# A nanobody against YbeY, change by change

The target is the endoribonuclease YbeY from Candidatus Uhrbacteria, and the sequence used may be only one domain of it. YbeY is a conserved bacterial enzyme best known for its part in ribosomal RNA maturation.

Target sequence: MITFEIEQDLVPKSSRLSGERLAAIAHAVSMREGADRGTIGVSFVDDAEIQRLNRLYRNKDKVTDVLSFASDYVEQTGHLGDVIIDFAQAERQAEGDIELELTDLLVHGILHVLGYDHEEPTDAERMFPLQDAIVADVL

The binder is a nanobody, numbered sequentially along the chain shown.

Starting design: QVQLQESGGGLVQAGGSLRLSCAVSGITRTISWAYWYRQAPGKQRELVAIILKDGSTLYADSAKGRFTISRDNTKNTVYLQMDNLKPEDTAVYYCNASILLKAYWGQGTQVTVSS

Modelled complex:
């Protein structure tokens, strides 16, 4: 069972992920990915901070919508990793449904923390339909 | 409702080029991700190229360096530019695209490359 440590102070109250939505996401991920246990940190940052992190850890000096970091110390800490979302970028790309967009970005980040990637075509072909299925379960 | 229509196939000599289009209609949201697949007679369908929501692209080994996937969100259209075509590229080409968490397939367009 996955749990979240989430900080949403930067997100307007009307756009925040509810506790019900977060519980549904944790459940939907656990149902499809088995009995993984641990905590995922979730935070929202602005364009400047996500660009700084993207440069520091990805060598890309540009804004991105989400960054994910898997932990090397899961067995010692119970911490699976972190998902960092740029709320301003999410707003720009949401097409009128910010709650759906934040859900999609969070699920994407969680799957990366759990070891999925899309570096190769076969990996992407596995990851993106799964991401869509998990998001559909939550809605 | 949502419909995907491929076009741009046809007969071309080896070394030639074709540009396939996948026009998506009946949508209220942009395409999330899109794939081009192909299926030659008597063979299994194989992945050719992927374009993601952020515009990043991935290619199967058979397509790298010769094919380019792209998209135009103002026309809701995904493209496959195929250069330096070979007889082994002969196949029906299909687009597959996700809109609002559901994947849709086109009917396919025939590409025939003569030697």

The site on YbeY mixes acid with grease. Helices supply the acidic residues E101, D104, E125 and D132, along with F128, P121, A124, V135 and A136. Loops add D65, E95, H118 and E119.

The starting nanobody covers this surface with all three CDRs and some framework. In CDR1, R29 and T30 hold E95, the R29 side chain also hydrogen-bonds to the backbone of A94, and W33 lies against F128 and P129 while hydrogen-bonding to D132. In CDR2, I50 and L58 rest on P121, L52 on F128, and K53 pairs with E101. In CDR3, S98 hydrogen-bonds to D132, and L101 sits against D132, V135 and A136. Framework residues Y37 and L47 reach E125 and P121.

Every structure here, and every statement about binding, is a computed prediction and not a laboratory measurement. Each round is compared with the best design so far, the baseline.

## Round 1: Y59->V/L100->F

These changes fall in CDR2 and CDR3. In the baseline, the binder's Y59 makes slight contact with the target's P121, and the binder's L100 grazes the target's own L100.

The pair is predicted to impair binding, so the baseline stands. The model gives no reliable placement for this variant, so no new contacts can be read. Valine is smaller than tyrosine and phenylalanine bulkier than leucine, but the round cannot say which change matters.

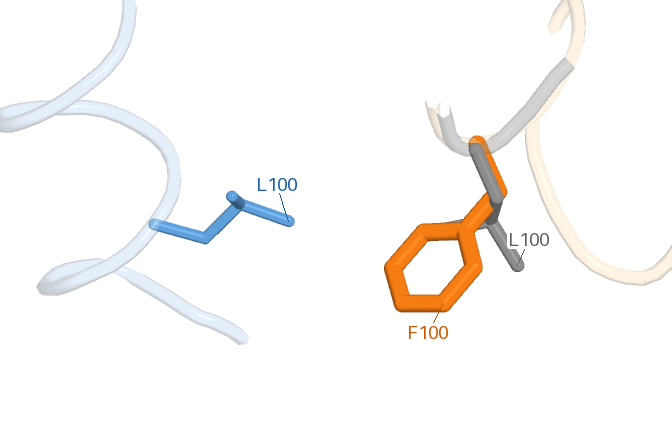
Close-up of L100->F in the binder, with the old side chain gray, the new one orange and the target's L100 blue. Here and below, any dashes link polar atoms that lie close in one sampled model; the text follows the consensus of the predictions, so the two can differ.

## Round 2: L58->N/S98->R

L58, in CDR2, rests on the target's P121. S98, in CDR3, hydrogen-bonds to D132.

Affinity is expected to be reduced, and the baseline is kept. Again the modelled pose is too uncertain to show what replaces the old contacts. Asparagine is more polar than leucine and so probably suits a proline surface less well, while arginine is much larger than serine. Either change could be responsible.

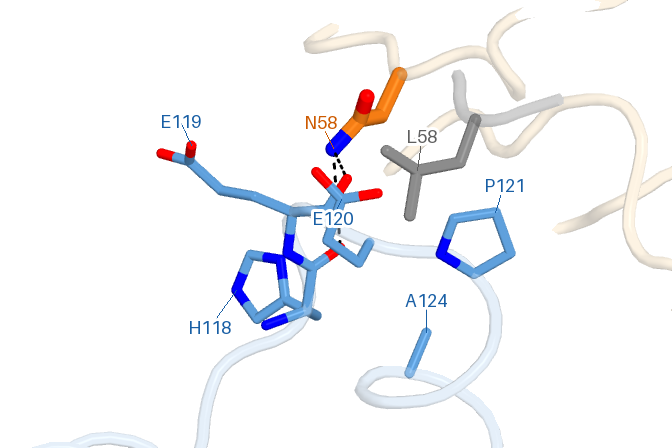
Close-up of L58->N in the binder, with the target's H118, E119, E120, P121 and A124.

## Round 3: R29->F/L52->E

The R29 side chain, in CDR1, hydrogen-bonds to the backbone of A94 and forms a salt bridge with E95. L52, in CDR2, covers the target's F128.

Together these changes are predicted to impair binding, and the baseline does not move. The variant has no dependable pose. A plausible reading is that phenylalanine gives up the charge that pairs with E95 and glutamate puts a charge where leucine met an aromatic ring, but the two effects cannot be separated.

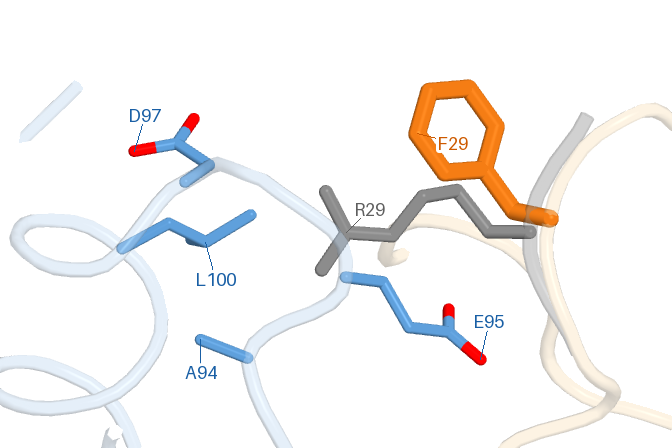
Close-up of R29->F in the binder, with the target's A94, E95, D97 and L100.

## Round 4: K53->R

K53 sits in CDR2, where its positive charge forms a salt bridge with the target's E101. Arginine keeps that charge on a larger head group.

The computed result is a loss of affinity, so lysine stays in the baseline. The model does not settle on a pose for the arginine version. Since the charge is preserved, simple chemistry offers no ready explanation.

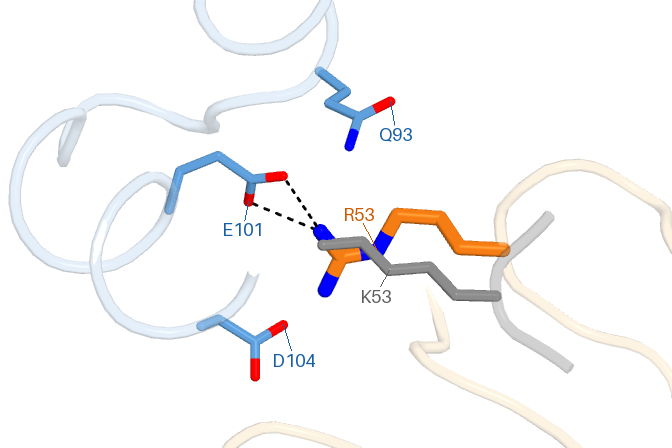
Close-up of K53->R in the binder, with the target's Q93, E101 and D104.

## Round 5: S32->K

S32 is in CDR1 and has no lasting contact with the target, although acidic residues lie nearby.

Here the prediction is a large improvement in binding, and K32 enters the baseline. The new lysine forms salt bridges with D104 and D132. Its neighbor W33 shifts, giving up P129 and its hydrogen bond to D132 but now resting on Q131 and D132 as well as F128. L47 gains contact with E125, while Y35 loses it. The likeliest reason for the gain is charge: a positive side chain now faces acids that serine left unanswered.

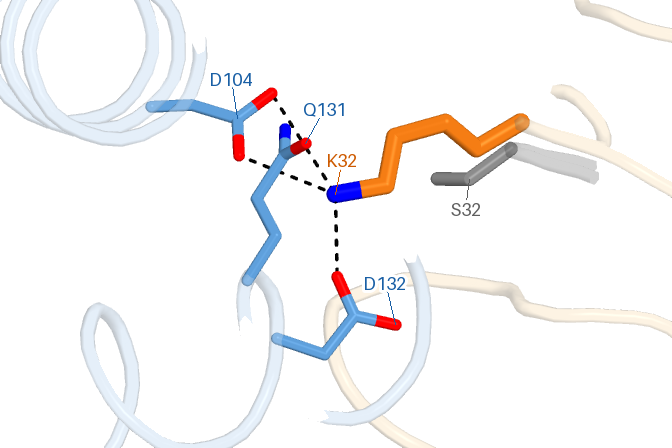
Close-up of S32->K in the binder, with the target's D104, Q131 and D132.

## Round 6: W33->D/Y35->N

Both changes are in CDR1. W33 now lies against F128, Q131 and D132, and Y35 makes light contact with A124, F128 and P129.

Binding is predicted to be impaired severely, and the baseline is unchanged. No trustworthy pose comes back for the variant. One probable problem is that aspartate brings negative charge close to the target's D132 where an aromatic ring used to sit. How much the loss of Y35 adds is unknown.

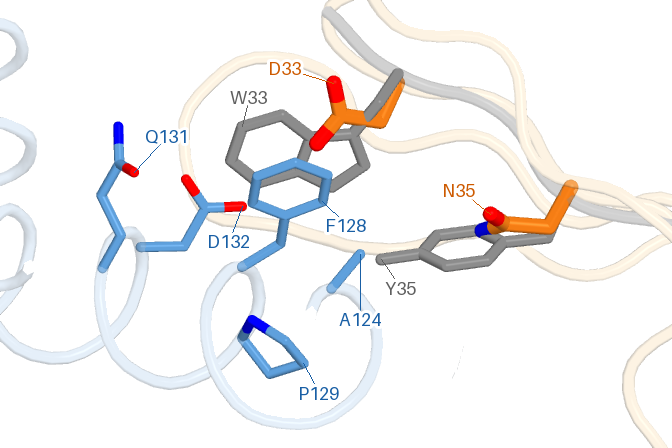
Close-up of W33->D/Y35->N, the variant laid onto the earlier design's pose, with the target's A124, F128, P129, Q131 and D132.

## Round 7: K53->R

The change from Round 4 returns, this time with K32 in place. In this baseline K53 has only loose contact with the target's Q93 and E101.

Now the same substitution is expected to enhance affinity, and R53 is carried forward. Arginine lies against Q93 and forms a salt bridge with E101, and nearby L52 picks up contact with H118. The larger, still positive side chain probably engages this acidic patch more fully. The reversal since Round 4 shows that a change is judged in its context, though the contacts do not reveal why the context matters here.

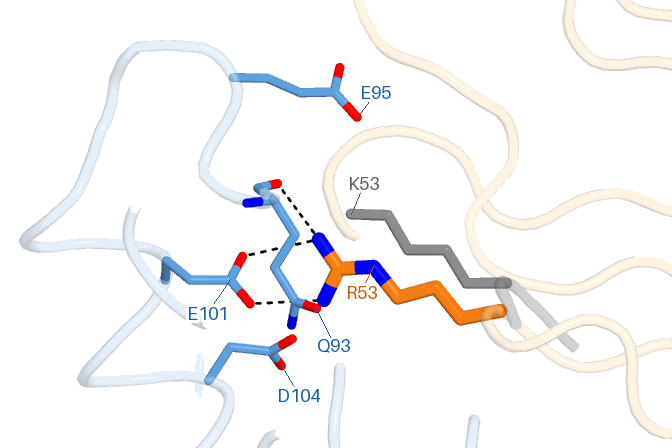
Close-up of K53->R in the binder, with the target's Q93, E95, E101 and D104.

## Round 8: A103->S

A103 lies near the end of CDR3 and has no lasting contact with YbeY.

Predicted binding is essentially unchanged, and the baseline keeps alanine. Serine makes no lasting contact either. A small side chain replaces another small one away from the interface, which probably explains the flat result.

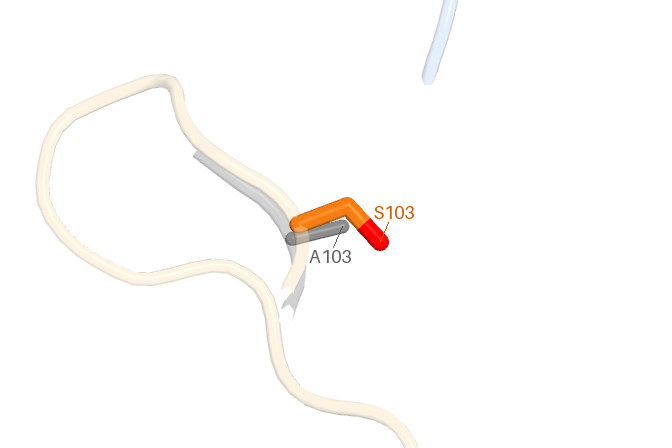
Close-up of A103->S in the binder, where no target residue is close enough to be drawn.

## Round 9: W33->K

W33 still rests on F128, Q131 and D132 of the target. Lysine would swap its broad aromatic surface for a flexible, positively charged chain.

This change is predicted to impair binding badly, so tryptophan remains. Yet K33 does form a salt bridge with D132 and keeps contact with F128. The losses lie elsewhere: Y37 lets go of E125, and I50 of P121. The new charge pair apparently does not make up for them.

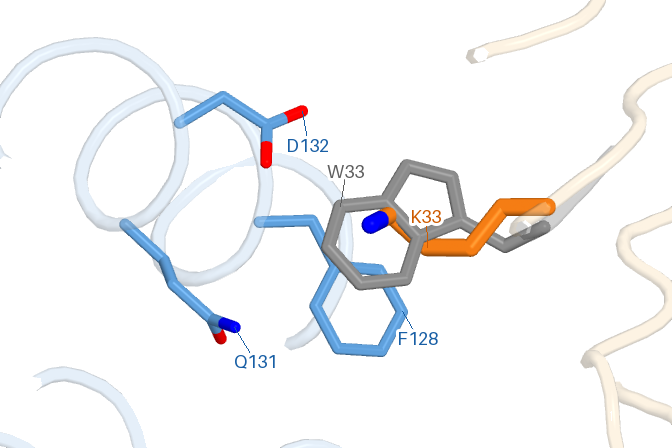
Close-up of W33->K in the binder, with the target's F128, Q131 and D132.

## Round 10: R53->L

R53 lies against Q93 and forms a salt bridge with E101. Leucine would remove the charge.

A large drop in affinity is expected, and R53 stays. L53 finds no lasting contact, T30 loses its packing against E95, and L52 its contact with H118. The simplest inference is that an uncharged, greasy side chain has nothing to offer the acid at E101.

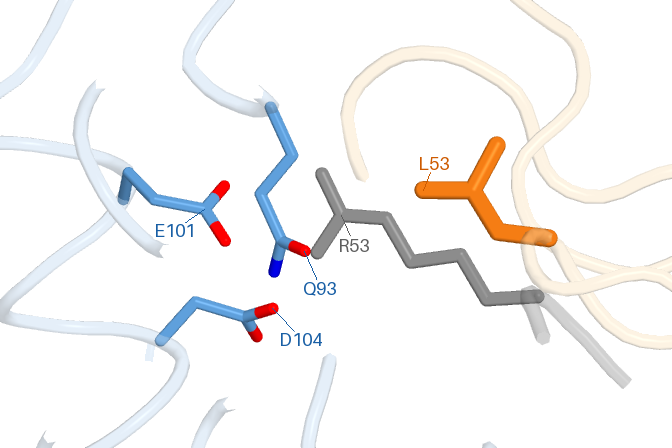
Close-up of R53->L in the binder, with the target's Q93, E101 and D104.

## Round 11: W33->R/L100->N

W33 occupies the same place against F128, Q131 and D132. In CDR3, the binder's L100 still only grazes the target's L100.

The pair is predicted to improve binding, and both changes join the baseline. R33 forms a salt bridge with D132 and keeps contact with F128, while N100 touches the target as lightly as leucine did. R53 gains a salt bridge with D65. In exchange, Y37 loses its packing on E125, though not its hydrogen bond, and L52 leaves H118. The added charge pairing may well help, but lysine at 33 also paired with D132 and fared far worse. Whether the arginine or N100 makes the difference is not resolved.

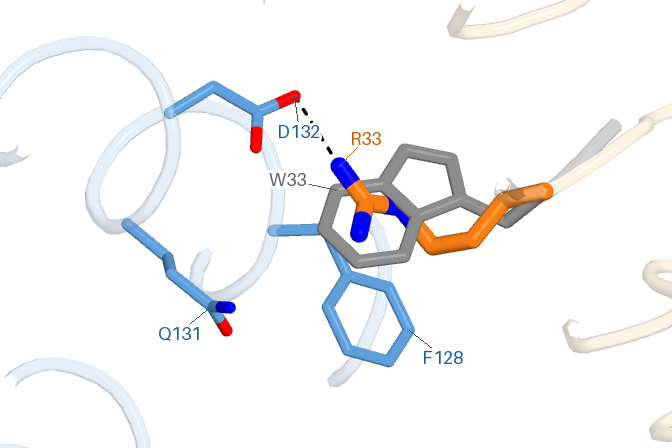
Close-up of W33->R in the binder, with the target's F128, Q131 and D132.

## Round 12: R53->L/L58->N

R53 now bridges to both D65 and E101 and lies against Q93. L58 rests on E119 and P121.

Binding is predicted to be much impaired, and the baseline holds. L53 again has no lasting contact. The N58 side chain hydrogen-bonds to the backbone of H118 and stays against E119, but P121 is lost. K32 drops its salt bridge with D132, and the binder's D61 comes near the target's E120, an unfavorable pairing of like charges. Losing R53 was damaging by itself in Round 10 and probably is here too; the share due to N58 is unclear.

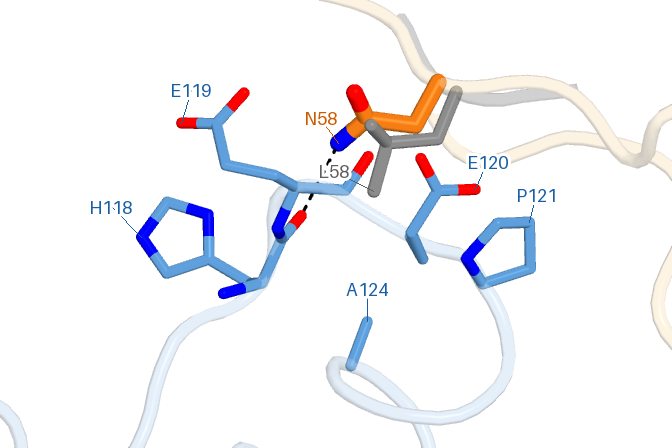
Close-up of L58->N in the binder, with the target's H118, E119, E120, P121 and A124.

## Round 13: R53->N/L101->G

This round pairs R53, with its salt bridges to D65 and E101, with L101 in CDR3, which sits against V135 and A136.

Affinity is expected to fall sharply, leaving the baseline as it was. N53 makes no lasting contact, and G101 has only slight contact with D132, V135 and A136. K32 trades its salt bridge with D132 for one with E101, Y37 loses its hydrogen bond to E125, and L58 leaves P121. Asparagine lacks arginine's charge and glycine lacks leucine's side chain, so both changes could contribute.

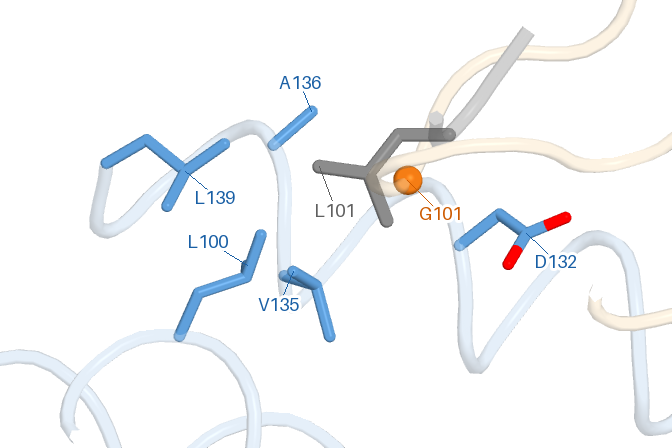
Close-up of L101->G in the binder, with the target's L100, D132, V135, A136 and L139.

## Round 14: Y35->W/N100->D

Y35 brushes against the target's F128, and N100 grazes L100.

The computed binding hardly differs, so the baseline is retained. W35 makes fuller contact, resting on A124, E125 and F128, as might be expected of a larger aromatic ring. Against that, D100 has no lasting contact, and S98 loses its hydrogen bond to D132. Gain and loss may cancel.

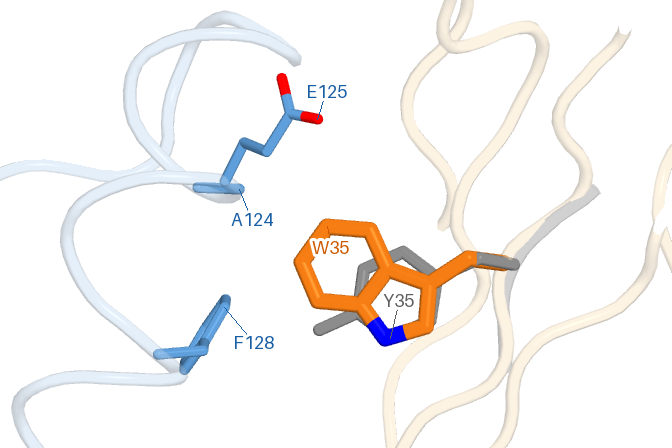
Close-up of Y35->W in the binder, with the target's A124, E125 and F128.

## Round 15: S98->N

S98, in CDR3, hydrogen-bonds to D132. Asparagine is larger but can also form hydrogen bonds.

The change is predicted to impair binding, and serine stays. N98 does keep a hydrogen bond to D132, and R29 even gains a salt bridge with E95, but L58 loses its contact with P121. The contacts do not clearly account for the result, though asparagine's extra bulk may play a part.

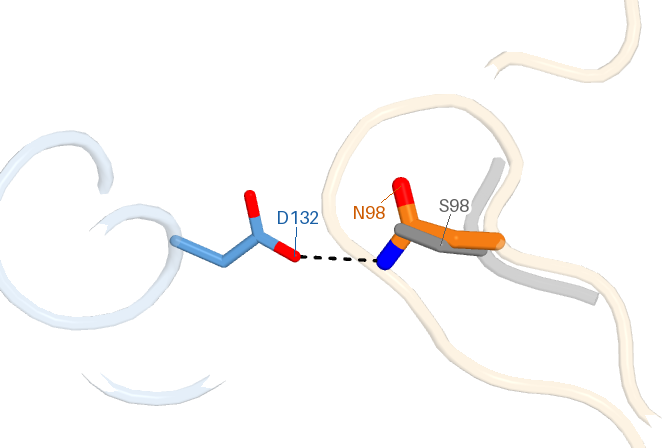
Close-up of S98->N in the binder, with the target's D132.

## Round 16: R29->I

In this baseline the R29 side chain hydrogen-bonds to the backbone of A94 and E95. Isoleucine cannot do that.

Even so, predicted affinity stays about level, and the baseline keeps arginine. I29 rests against E95. This contact may partly compensate for the lost hydrogen bonds, which in any case seem to matter little to the prediction.

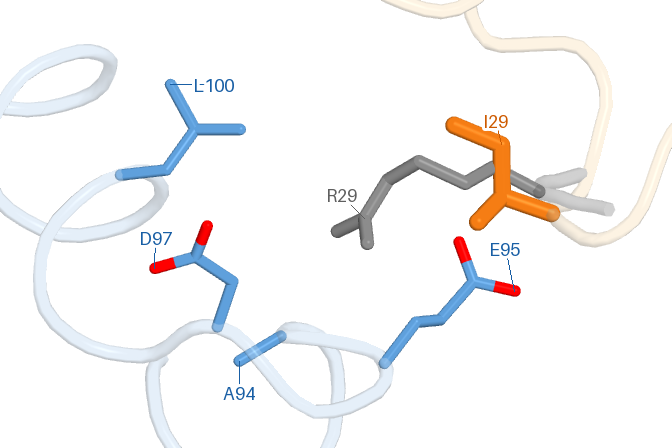
Close-up of R29->I in the binder, with the target's A94, E95, D97 and L100.

## Round 17: Y35->R

Y35 touches F128 lightly, with the acidic E125 close by. Arginine would exchange the aromatic ring for a positive charge.

Binding is predicted to be much impaired, and tyrosine remains. R35 does form a salt bridge with E125, while S98 loses its hydrogen bond to D132. That same loss came with no net change in Round 14, so it is unlikely to be the whole explanation. The loss of an aromatic side chain beside F128 may matter more.

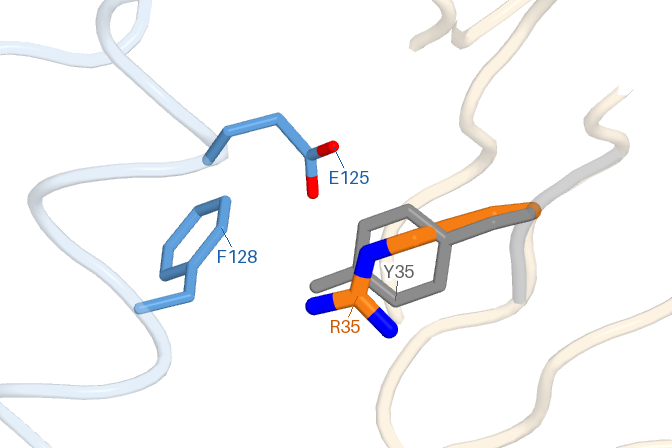
Close-up of Y35->R in the binder, with the target's E125 and F128.

## The best design

The best design overall is the baseline set in Round 11, which carries S32->K, K53->R, W33->R and L100->N. It is predicted to bind far better than the starting nanobody, with a confidently modelled interface.

Final design: QVQLQESGGGLVQAGGSLRLSCAVSGITRTIKRAYWYRQAPGKQRELVAIILRDGSTLYADSAKGRFTISRDNTKNTVYLQMDNLKPEDTAVYYCNASINLKAYWGQGTQVTVSS

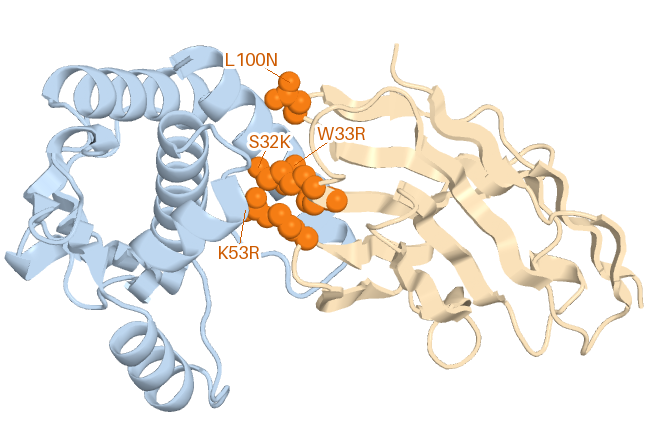
The whole final complex, with the target in pale blue, the binder in pale orange, and the side chains that differ from the start as orange spheres.

## What this target wants from a binder

The predictions favor positive charge aimed at YbeY's acidic residues, set among contacts with its greasy ones. Position 32 is the clearest case: lysine there reaches D104 and D132, and it brought a large predicted gain by itself. Position 53 calls for arginine once K32 is present, to engage E101 and D65. Leucine there is strongly disfavored, and asparagine fared badly in company with L101->G.

Charge alone is not enough. At position 33, arginine works alongside N100, whereas lysine does not work alone, though both pair with D132. Aspartate there also did badly, together with a change at 35. Position 35 seems to want an aromatic ring: tryptophan, tested with N100->D, holds level with tyrosine, while arginine is costly despite its salt bridge.

Position 98 favors a small serine that can hydrogen-bond to D132. Leucines at 52, 58 and 101 cover F128, P121 and the V135/A136 patch. Replacing them never helped, but each was changed only alongside another residue, so keeping them is sensible rather than proven. Positions 29 and 103 look more forgiving, since isoleucine and serine respectively made little difference.

What to avoid, on these predictions, is removing the positive charge at 53, placing negative charge near D132, or counting on a new salt bridge to make up for contacts lost elsewhere.